# Antibody variants against a bacterial helix-turn-helix protein

The target is a bacterial helix-turn-helix domain protein. Its binding site is largely helical, bordered by loops and strands, and mixes charged and polar side chains with some aromatic and aliphatic ones. The binder is an antibody Fv.

Target sequence: MTAADDHLNALFKALGDSTRRRIIDELSRRSRQSLFEIHTRVLQEYGVDLTRQAFSRHLSALEAAGVLVVEWQGTTKLHSLNTKPLVELRSGWLSKFGENE

Starting design: VH: EVQLVQSGAEVKKPGASVKVSCKASGYSFLDLDMHWVRQAPGQGLEWIGGINPYNGETKYRQKFQGRVTMTADTSTSTVYMELSSLRSEDTAVYYCARDDFIDDDTDDIIPMAVWGQGTLVTVSS VL: DVQVTQSPSSLSASVGDRVTITCRSSQSLADDDGYNFLSWYLHKPGKAPQLLIYEASNRASGVPDRFSGSGSGTDFTLTISSLQPEDFATYYCMQNDKTLDTFGQGTKVEIK

Folding the sequences together gives this model.
Amino acid sequence: MTAADDHLNALFKALGDSTRRRIIDELSRRSRQSLFEIHTRVLQEYGVDLTRQAFSRHLSALEAAGVLVVEWQGTTKLHSLNTKPLVELRSGWLSKFGENE
Amino acid sequence: EVQLVQSGAEVKKPGASVKVSCKASGYSFLDLDMHWVRQAPGQGLEWIGGINPYNGETKYRQKFQGRVTMTADTSTSTVYMELSSLRSEDTAVYYCARDDFIDDDTDDIIPMAVWGQGTLVTVSS
Amino acid sequence: DVQVTQSPSSLSASVGDRVTITCRSSQSLADDDGYNFLSWYLHKPGKAPQLLIYEASNRASGVPDRFSGSGSGTDFTLTISSLQPEDFATYYCMQNDKTLDTFGQGTKVEIK
Repeated sequence: MTAADDHLNALFKALGDSTRRRIIDELSRRSRQSLFEIHTRVLQEYGVDLTRQAFSRHLSALEAAGVLVVEWQGTTKLHSLNTKPLVELRSGWLSKFGENE
Repeated sequence: EVQLVQSGAEVKKPGASVKVSCKASGYSFLDLDMHWVRQAPGQGLEWIGGINPYNGETKYRQKFQGRVTMTADTSTSTVYMELSSLRSEDTAVYYCARDDFIDDDTDDIIPMAVWGQGTLVTVSS
Repeated sequence: DVQVTQSPSSLSASVGDRVTITCRSSQSLADDDGYNFLSWYLHKPGKAPQLLIYEASNRASGVPDRFSGSGSGTDFTLTISSLQPEDFATYYCMQNDKTLDTFGQGTKVEIK
């Protein structure tokens, strides 16, 4: 197994959940959000009915997959989208589907 | 490291209100919910609702909607639960409980990991 | 709302016995990553409840290893491998996947 395969597998696993994709959408609109801000906005926008505890595992999974940039403001953890893995997927393996060849 | 200290026992008449406090000591993260749970004599644990103490967001069990109000005072690290229109069935021990993070730098939350000592509320004529 | 139902409502056991308590949820508590948002609590009269197990199978800090949790989806089990005198108590499962947290009705474990 190559490191590129492991990275790609982790990314697809992270994207393979509707709640995580909704988190990505929300973070694409607004950077530098706390857990409670993301949770509140995703619930309001999509009607997701998850506790903060259940929701928090999705943020942890996205961070582990490299899809987040994290920074601390005092004791508050702020989350922003890291688009690099998504851009690499689009311009890499996915680029051969639906293009002129 | 976190302790939750609740206000003392209360005796109330039917139709009155009660307000129970829960003061947190020690370090707190902004995104940790505080919960209220009660146990009436001979009954099981019953979740009443929860509050996020820094933004005031609340959720209540439908059974209590309209009778319960939860508030927080972040300057004193204290949350409150007020239950109105008391009935004899509201006689119970009321607990506050807080979620906790698994460790200092994670988003991962453990539910209702820290509990207050309980507050007996007795409703009698 | 998600309902959780425990079985049995009560049981009698002797010190050293293996005890099994089940909890069934009206909806799956699993996410796509295999986490199951079901917790177990111990409660003794006059004391605050104590968290034993979170996410179906993770022991909370300080909980003896004779306590174990298992199961996934809708069916969950708390097992006490060798019952000790301090384990006579009421045990509650709780779902914490949906925003309105829900306790089971409790299982009272009594000395035979």

Every structure here is predicted, and every effect comes from comparing computed assessments of the interface, with nothing measured. Binder residues are marked heavy or light, and numbering runs sequentially along each chain rather than following an antibody scheme.

In the starting design, which is the first lead, CDR-H3 reaches from the target helix bearing R52, Q53 and R57 to the strand bearing K77 and H79. The light chain meets the same helix, the loop from target D49 to T51, and the region around target D17 and R20.

## Trial 1: heavy D104F

Heavy D104F leaves computed binding about where it was, so the starting design remains the current lead. The CDR-H3 aspartate only grazes target W72, and the phenylalanine does no more. Two aromatic rings could stack, but no substantial contact develops. Elsewhere, heavy N52 settles against target F36 and R52 without a net benefit.

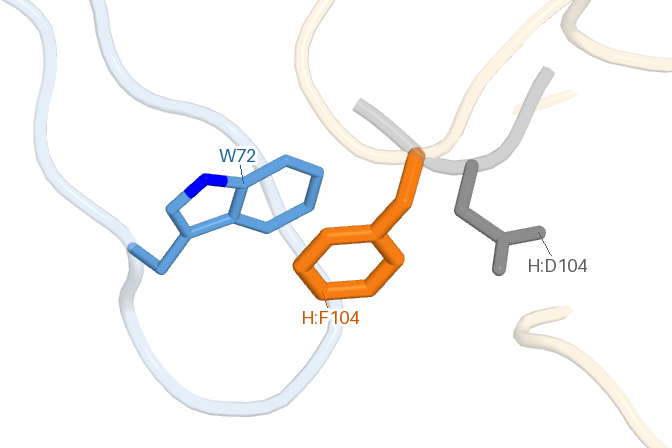
Heavy D104F near target W72, with the old side chain in gray, the new one in orange and the target in blue. The close-ups each come from a single predicted structure, whose polar contacts are dashed; the discussion ignores those that don't recur across predictions.

## Trial 2: heavy Y27R

Heavy Y27R is predicted to destabilize the complex and is not kept. The CDR-H1 tyrosine rests against target T75, whereas the arginine finds no lasting partner. The backbone hydrogen bond from heavy I109 to target R57 also disappears. A flat ring probably offers this target loop a better surface than a flexible, charged chain does.

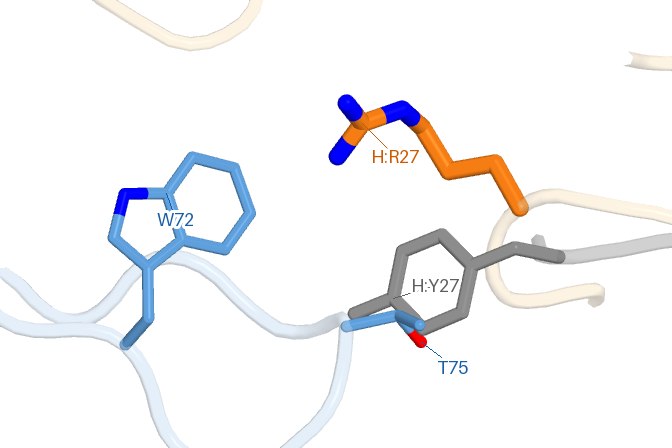
Heavy Y27R with target W72 and T75, the old binder superimposed on the new pose.

## Trial 3: light D33W

With light D33W, computed binding goes down, and the current lead stands. The CDR-L1 aspartate forms a salt bridge with target R20, which a bulky, neutral tryptophan cannot reproduce. Losing that charge pair is a likely cause, although the mutant's placement is too uncertain to say what the new ring does.

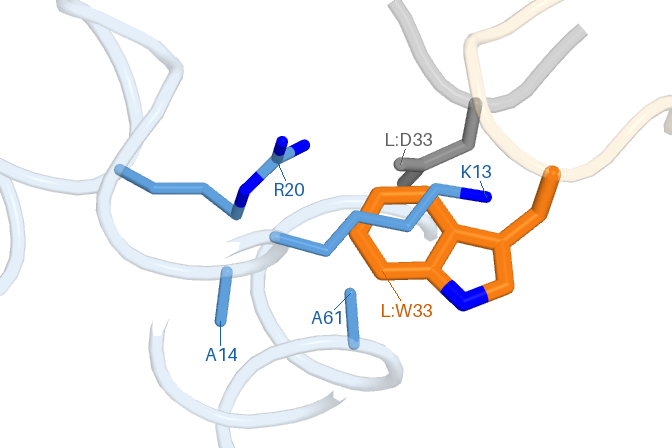
Light D33W with target K13, A14, R20 and A61.

## Trial 4: heavy D107E

Heavy D107E is predicted to be harmful, so the aspartate stays. This CDR-H3 residue fits against target L59, K77 and H79, with a salt bridge to K77, a hydrogen bond to H79 and a backbone hydrogen bond to S56. It also lies near the like charge of target E63.

Glutamate keeps the charge and adds a methylene. The extra reach may carry the carboxylate past its partners or toward target E63, but the mutant has no reliable pose against which to check either idea.

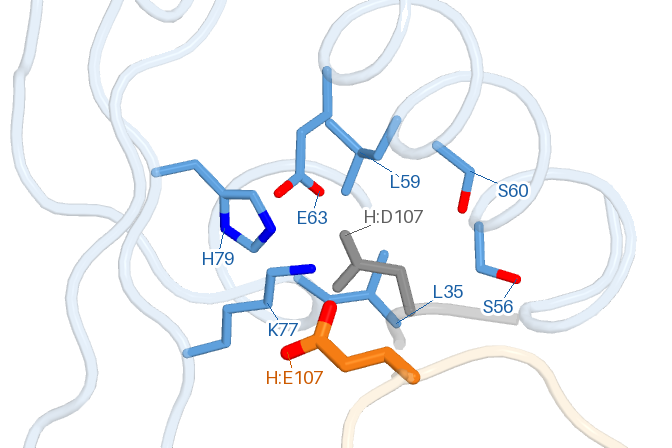
Heavy D107E among target S56, L59, E63, K77 and H79.

## Trial 5: light N96D

Computed binding falls with light N96D, and the mutation is dropped. In CDR-L3, the asparagine hydrogen-bonds to target Q53 and, through its backbone, to target T51. Aspartate has nearly the same shape, but gives up the amide's hydrogen-bond donor and adds a charge that is costly to remove from water. Either could matter, though the model cannot place this variant with confidence.

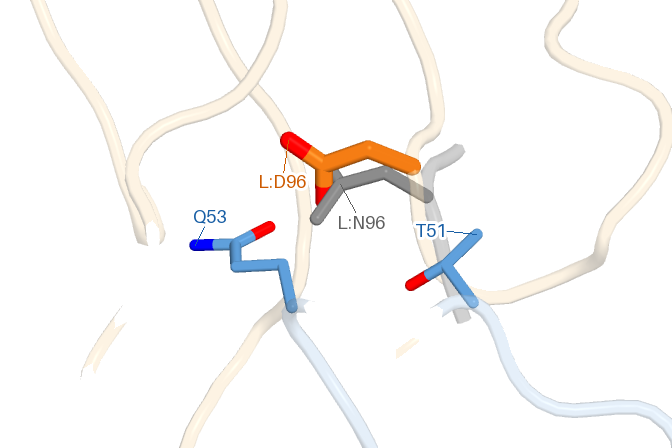
Light N96D beside target T51 and Q53.

## Trial 6: light Y35E

Light Y35E is predicted to destabilize the complex, leaving the current lead unchanged. The CDR-L1 tyrosine lies against target R57. Glutamate might seem a natural partner for arginine, but this one already has salt bridges with heavy D108 and light E55. The mutant's geometry is uncertain, so it is only an inference that the ring is worth more here than another acid.

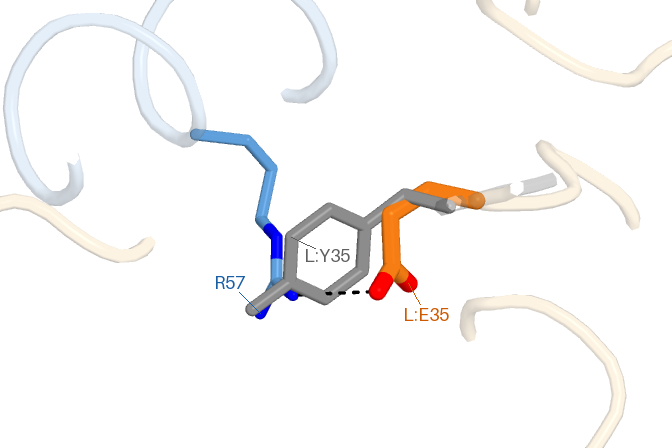
Light Y35E beside target R57.

## Trial 7: heavy D107Y

Heavy D107Y sends computed binding sharply down and is not carried forward. Tyrosine cannot make the aspartate's salt bridge to target K77, and it brings a large ring into the space by target L59 and H79. No dependable pose emerges. Taken with the glutamate result, this suggests a site suited to a short acid, where extra length is costly and bulk without the charge is much more so.

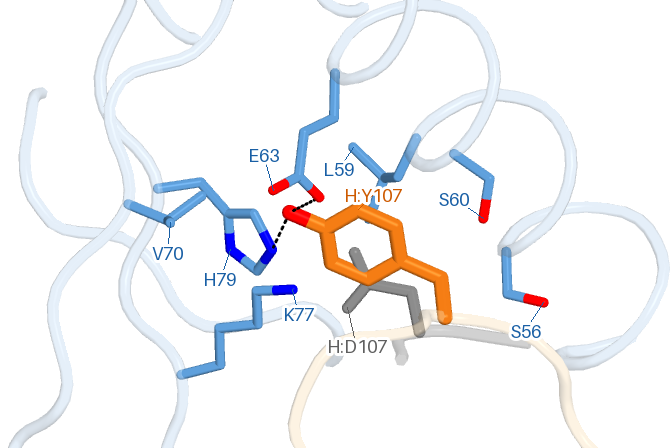
Heavy D107Y among target L59, E63, V70, K77 and H79.

## Trial 8: light D97L

Light D97L is predicted to stabilize the complex, and this variant becomes the current lead. Both residues make the same main-chain hydrogen bond from CDR-L3 to the backbone of target T51. Elsewhere, heavy N52 gains contact with target F36, while heavy I109 loses its contact with target S56 and its backbone hydrogen bonds to S56 and R57.

These shifts do not clearly explain the gain. One possibility is that leucine is easier than a carboxylate to shield from water beside this target loop.

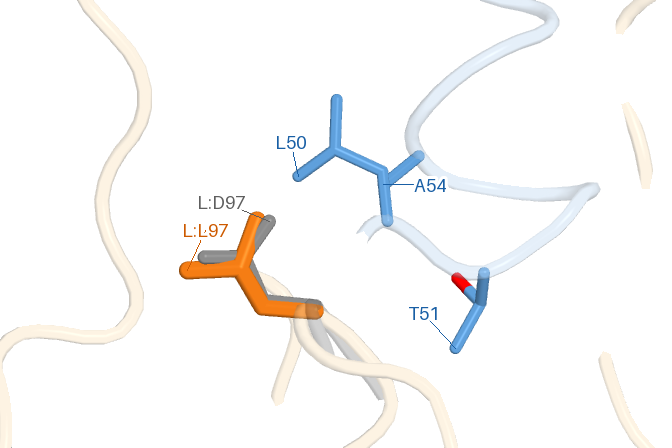
Light D97L with target L50, T51 and A54.

## Trial 9: heavy D33Q

Heavy D33Q is predicted to be harmless but brings no advantage, so it is not adopted. The CDR-H1 aspartate lies against target R52 and forms a salt bridge with it. Glutamine keeps the contact and loses the charge pair. That bridge apparently contributes little overall, perhaps because its attraction only just repays the cost of desolvation.

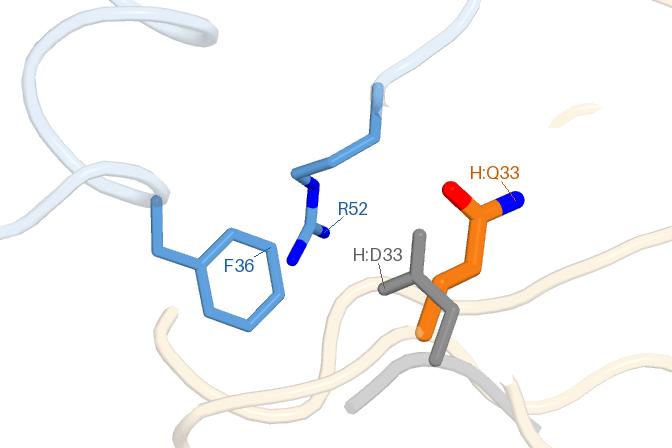
Heavy D33Q with target F36 and R52.

## Trial 10: light E55P

Light E55P lowers computed binding, and the current lead keeps its glutamate. From CDR-L2, that residue hydrogen-bonds to target Q53 and forms a salt bridge with target R57, while proline makes no persistent contact.

The neighbours rearrange: light D31 pairs with target R57, and light D33 switches from target R20 to K13. Packing is also lost between heavy D108 and target R57, and between light K98 and target D49. The new pairings seem unable to replace the old, and proline may also strain the loop.

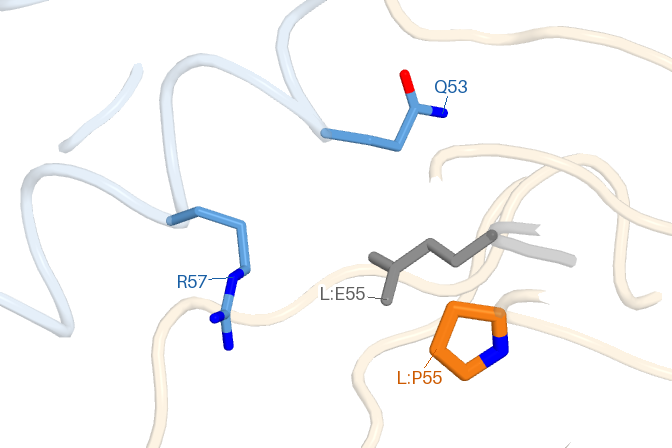
Light E55P with target Q53 and R57.

## Trial 11: heavy N52L

Computed binding goes up with heavy N52L, which joins light D97L in the current lead. The CDR-H2 asparagine touches target F36, while leucine sits against both F36 and R52. A nonpolar side chain of similar size plausibly makes a better match for the phenyl ring and the arginine's aliphatic stem. Heavy I109 also gains contact with target L35 and recovers its backbone hydrogen bond to target R57, which may contribute.

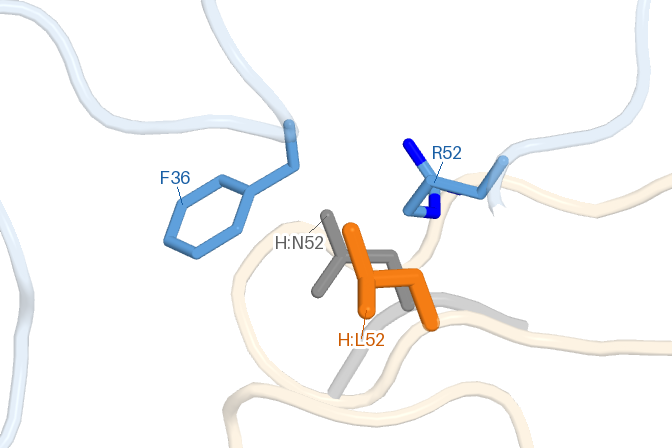
Heavy N52L with target F36 and R52.

## Trial 12: heavy D105F

Heavy D105F makes no appreciable difference to computed binding and is left out. This CDR-H3 position hydrogen-bonds to target K77 through its backbone, and phenylalanine preserves the bond. A contact made by the main chain probably explains why so large a change in side chain is tolerated.

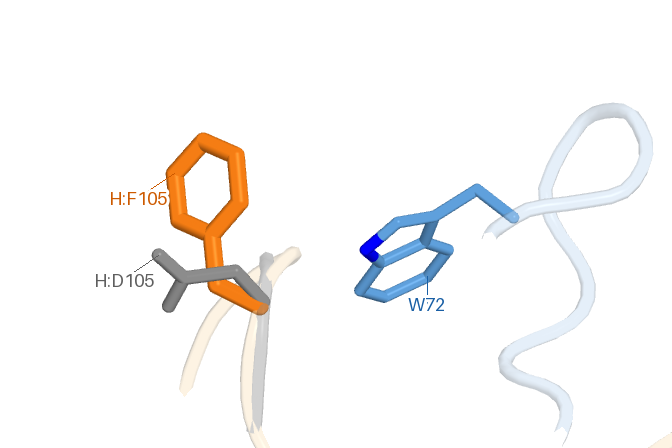
Heavy D105F with target W72.

## Trial 13: light D32S

Light D32S is predicted to be helpful and is added to the current lead. The CDR-L1 aspartate sits close to target D17, setting negative charge against negative charge. Serine removes that opposition and hydrogen-bonds to D17 instead. Exchanging repulsion for attraction is the likely source of the gain, which comes even though heavy I109 loses its backbone hydrogen bond to target R57.

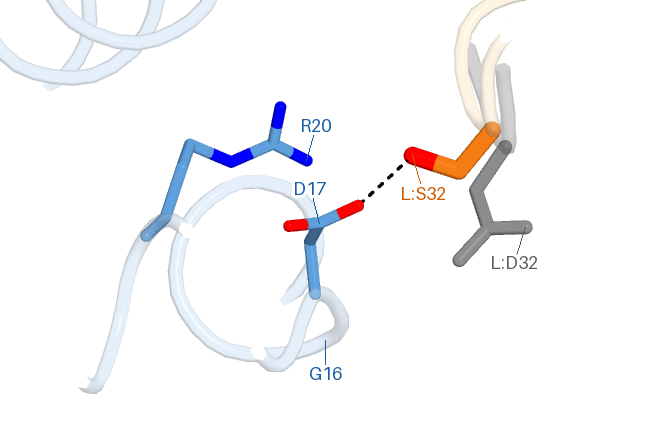
Light D32S with target G16, D17 and R20.

## Trial 14: light E55G

Light E55G is predicted to be harmful, and the current lead is retained. Glycine gives up the glutamate's salt bridge to target R57 and holds no contact of its own. Heavy D108 loses both its packing and its salt bridge with that arginine, and heavy I109 loses contact with target R52.

Light D31 again pairs with target R57 without making up the deficit. Since rigid proline and flexible glycine both lower computed binding, the missing glutamate side chain is the simplest shared explanation.

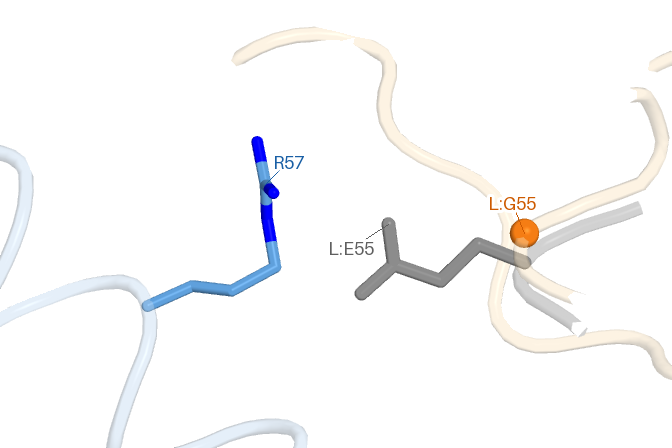
Light E55G beside target R57.

## Trial 15: heavy I109N

Computed binding holds roughly steady with heavy I109N, so the isoleucine stays. It lies against target R52 and Q53, whereas asparagine keeps only the Q53 contact and adds a hydrogen bond to it.

The rest of CDR-H3 adjusts. Heavy D107 gains contact with target L35 but loses its packing against L59 and K77 and its backbone hydrogen bond to S56, while heavy D108 picks up a hydrogen bond to target S56. The gains and losses appear to cancel.

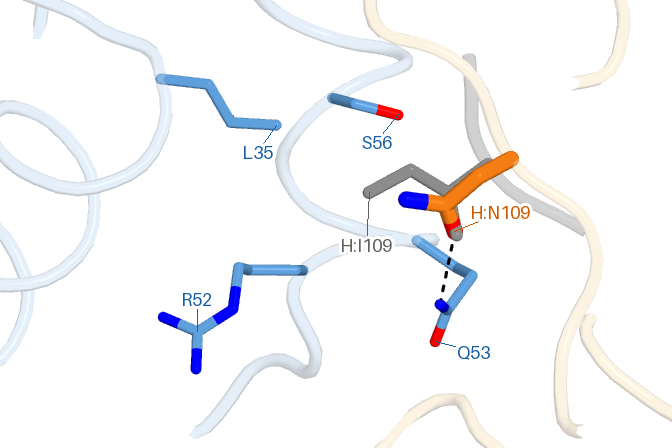
Heavy I109N among target L35, R52, Q53 and S56.

## Trial 16: light K98L

Light K98L is predicted to be neutral and is not taken up. The CDR-L3 lysine leans on target D49, while leucine only brushes target D49, L50 and T51. Next door, light T99 trades its existing hydrogen bonds with target D49 for bonds to that residue's backbone. The loop thus stays engaged, which may be why the lysine is dispensable.

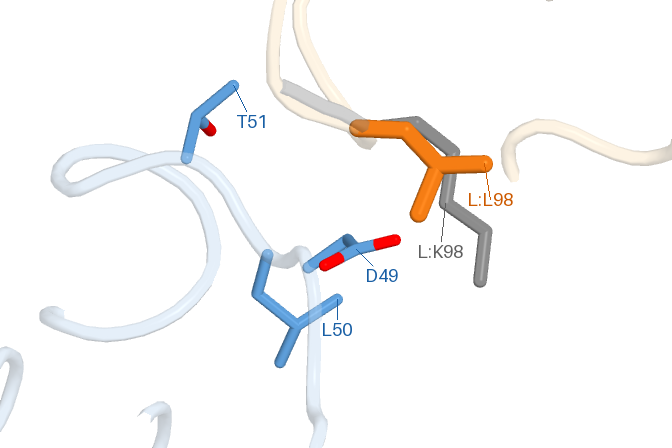
Light K98L with target D49, L50 and T51.

## The design with light D97L, heavy N52L and light D32S

The best design of the series carries light D97L, heavy N52L and light D32S. Its computed binding is far better than that of the starting design, and its interface is predicted with confidence.

Final design: VH: EVQLVQSGAEVKKPGASVKVSCKASGYSFLDLDMHWVRQAPGQGLEWIGGILPYNGETKYRQKFQGRVTMTADTSTSTVYMELSSLRSEDTAVYYCARDDFIDDDTDDIIPMAVWGQGTLVTVSS VL: DVQVTQSPSSLSASVGDRVTITCRSSQSLADSDGYNFLSWYLHKPGKAPQLLIYEASNRASGVPDRFSGSGSGTDFTLTISSLQPEDFATYYCMQNLKTLDTFGQGTKVEIK

In this model, light L97 rests against target L50, a nonpolar contact that was not evident when the mutation entered and that may help explain its benefit. Heavy L52 keeps its contact with target F36, though not with R52, and heavy Y54 also lies against F36. Light S32 hydrogen-bonds to target D17.

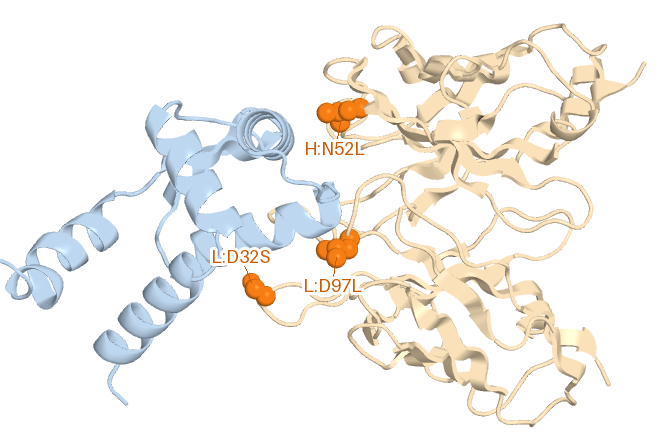
The whole final complex, with the target in pale blue, the binder in pale orange and the side chains that differ from the start as orange spheres.

## What this target wants from a binder

The predictions favor well-placed acids opposite the target's basic residues: a short aspartate at heavy 107 for target K77 and H79, glutamate at light 55 for target R57, and aspartate at light 33 for target R20. Heavy D108 and light F37 also engage target R57, though neither is varied here. Tyrosine is preferred over glutamate at light 35 and over arginine at heavy 27.

Elsewhere they favor uncharged side chains: leucine at heavy 52 against target F36, leucine at light 97 beside target L50, a small hydrogen-bond donor at light 32 facing target D17, and asparagine at light 96. Heavy 33, 104, 105 and 109 and light 98 each tolerate the one replacement tried, with no predicted gain.

The changes to avoid, on these predictions, are enlarging heavy 107, stripping the acid from light 33 or 55, and placing negative charge beside target D17 or at light 35, 96 or 97. An acid appears to pay only where it has a suitable partner at the right distance.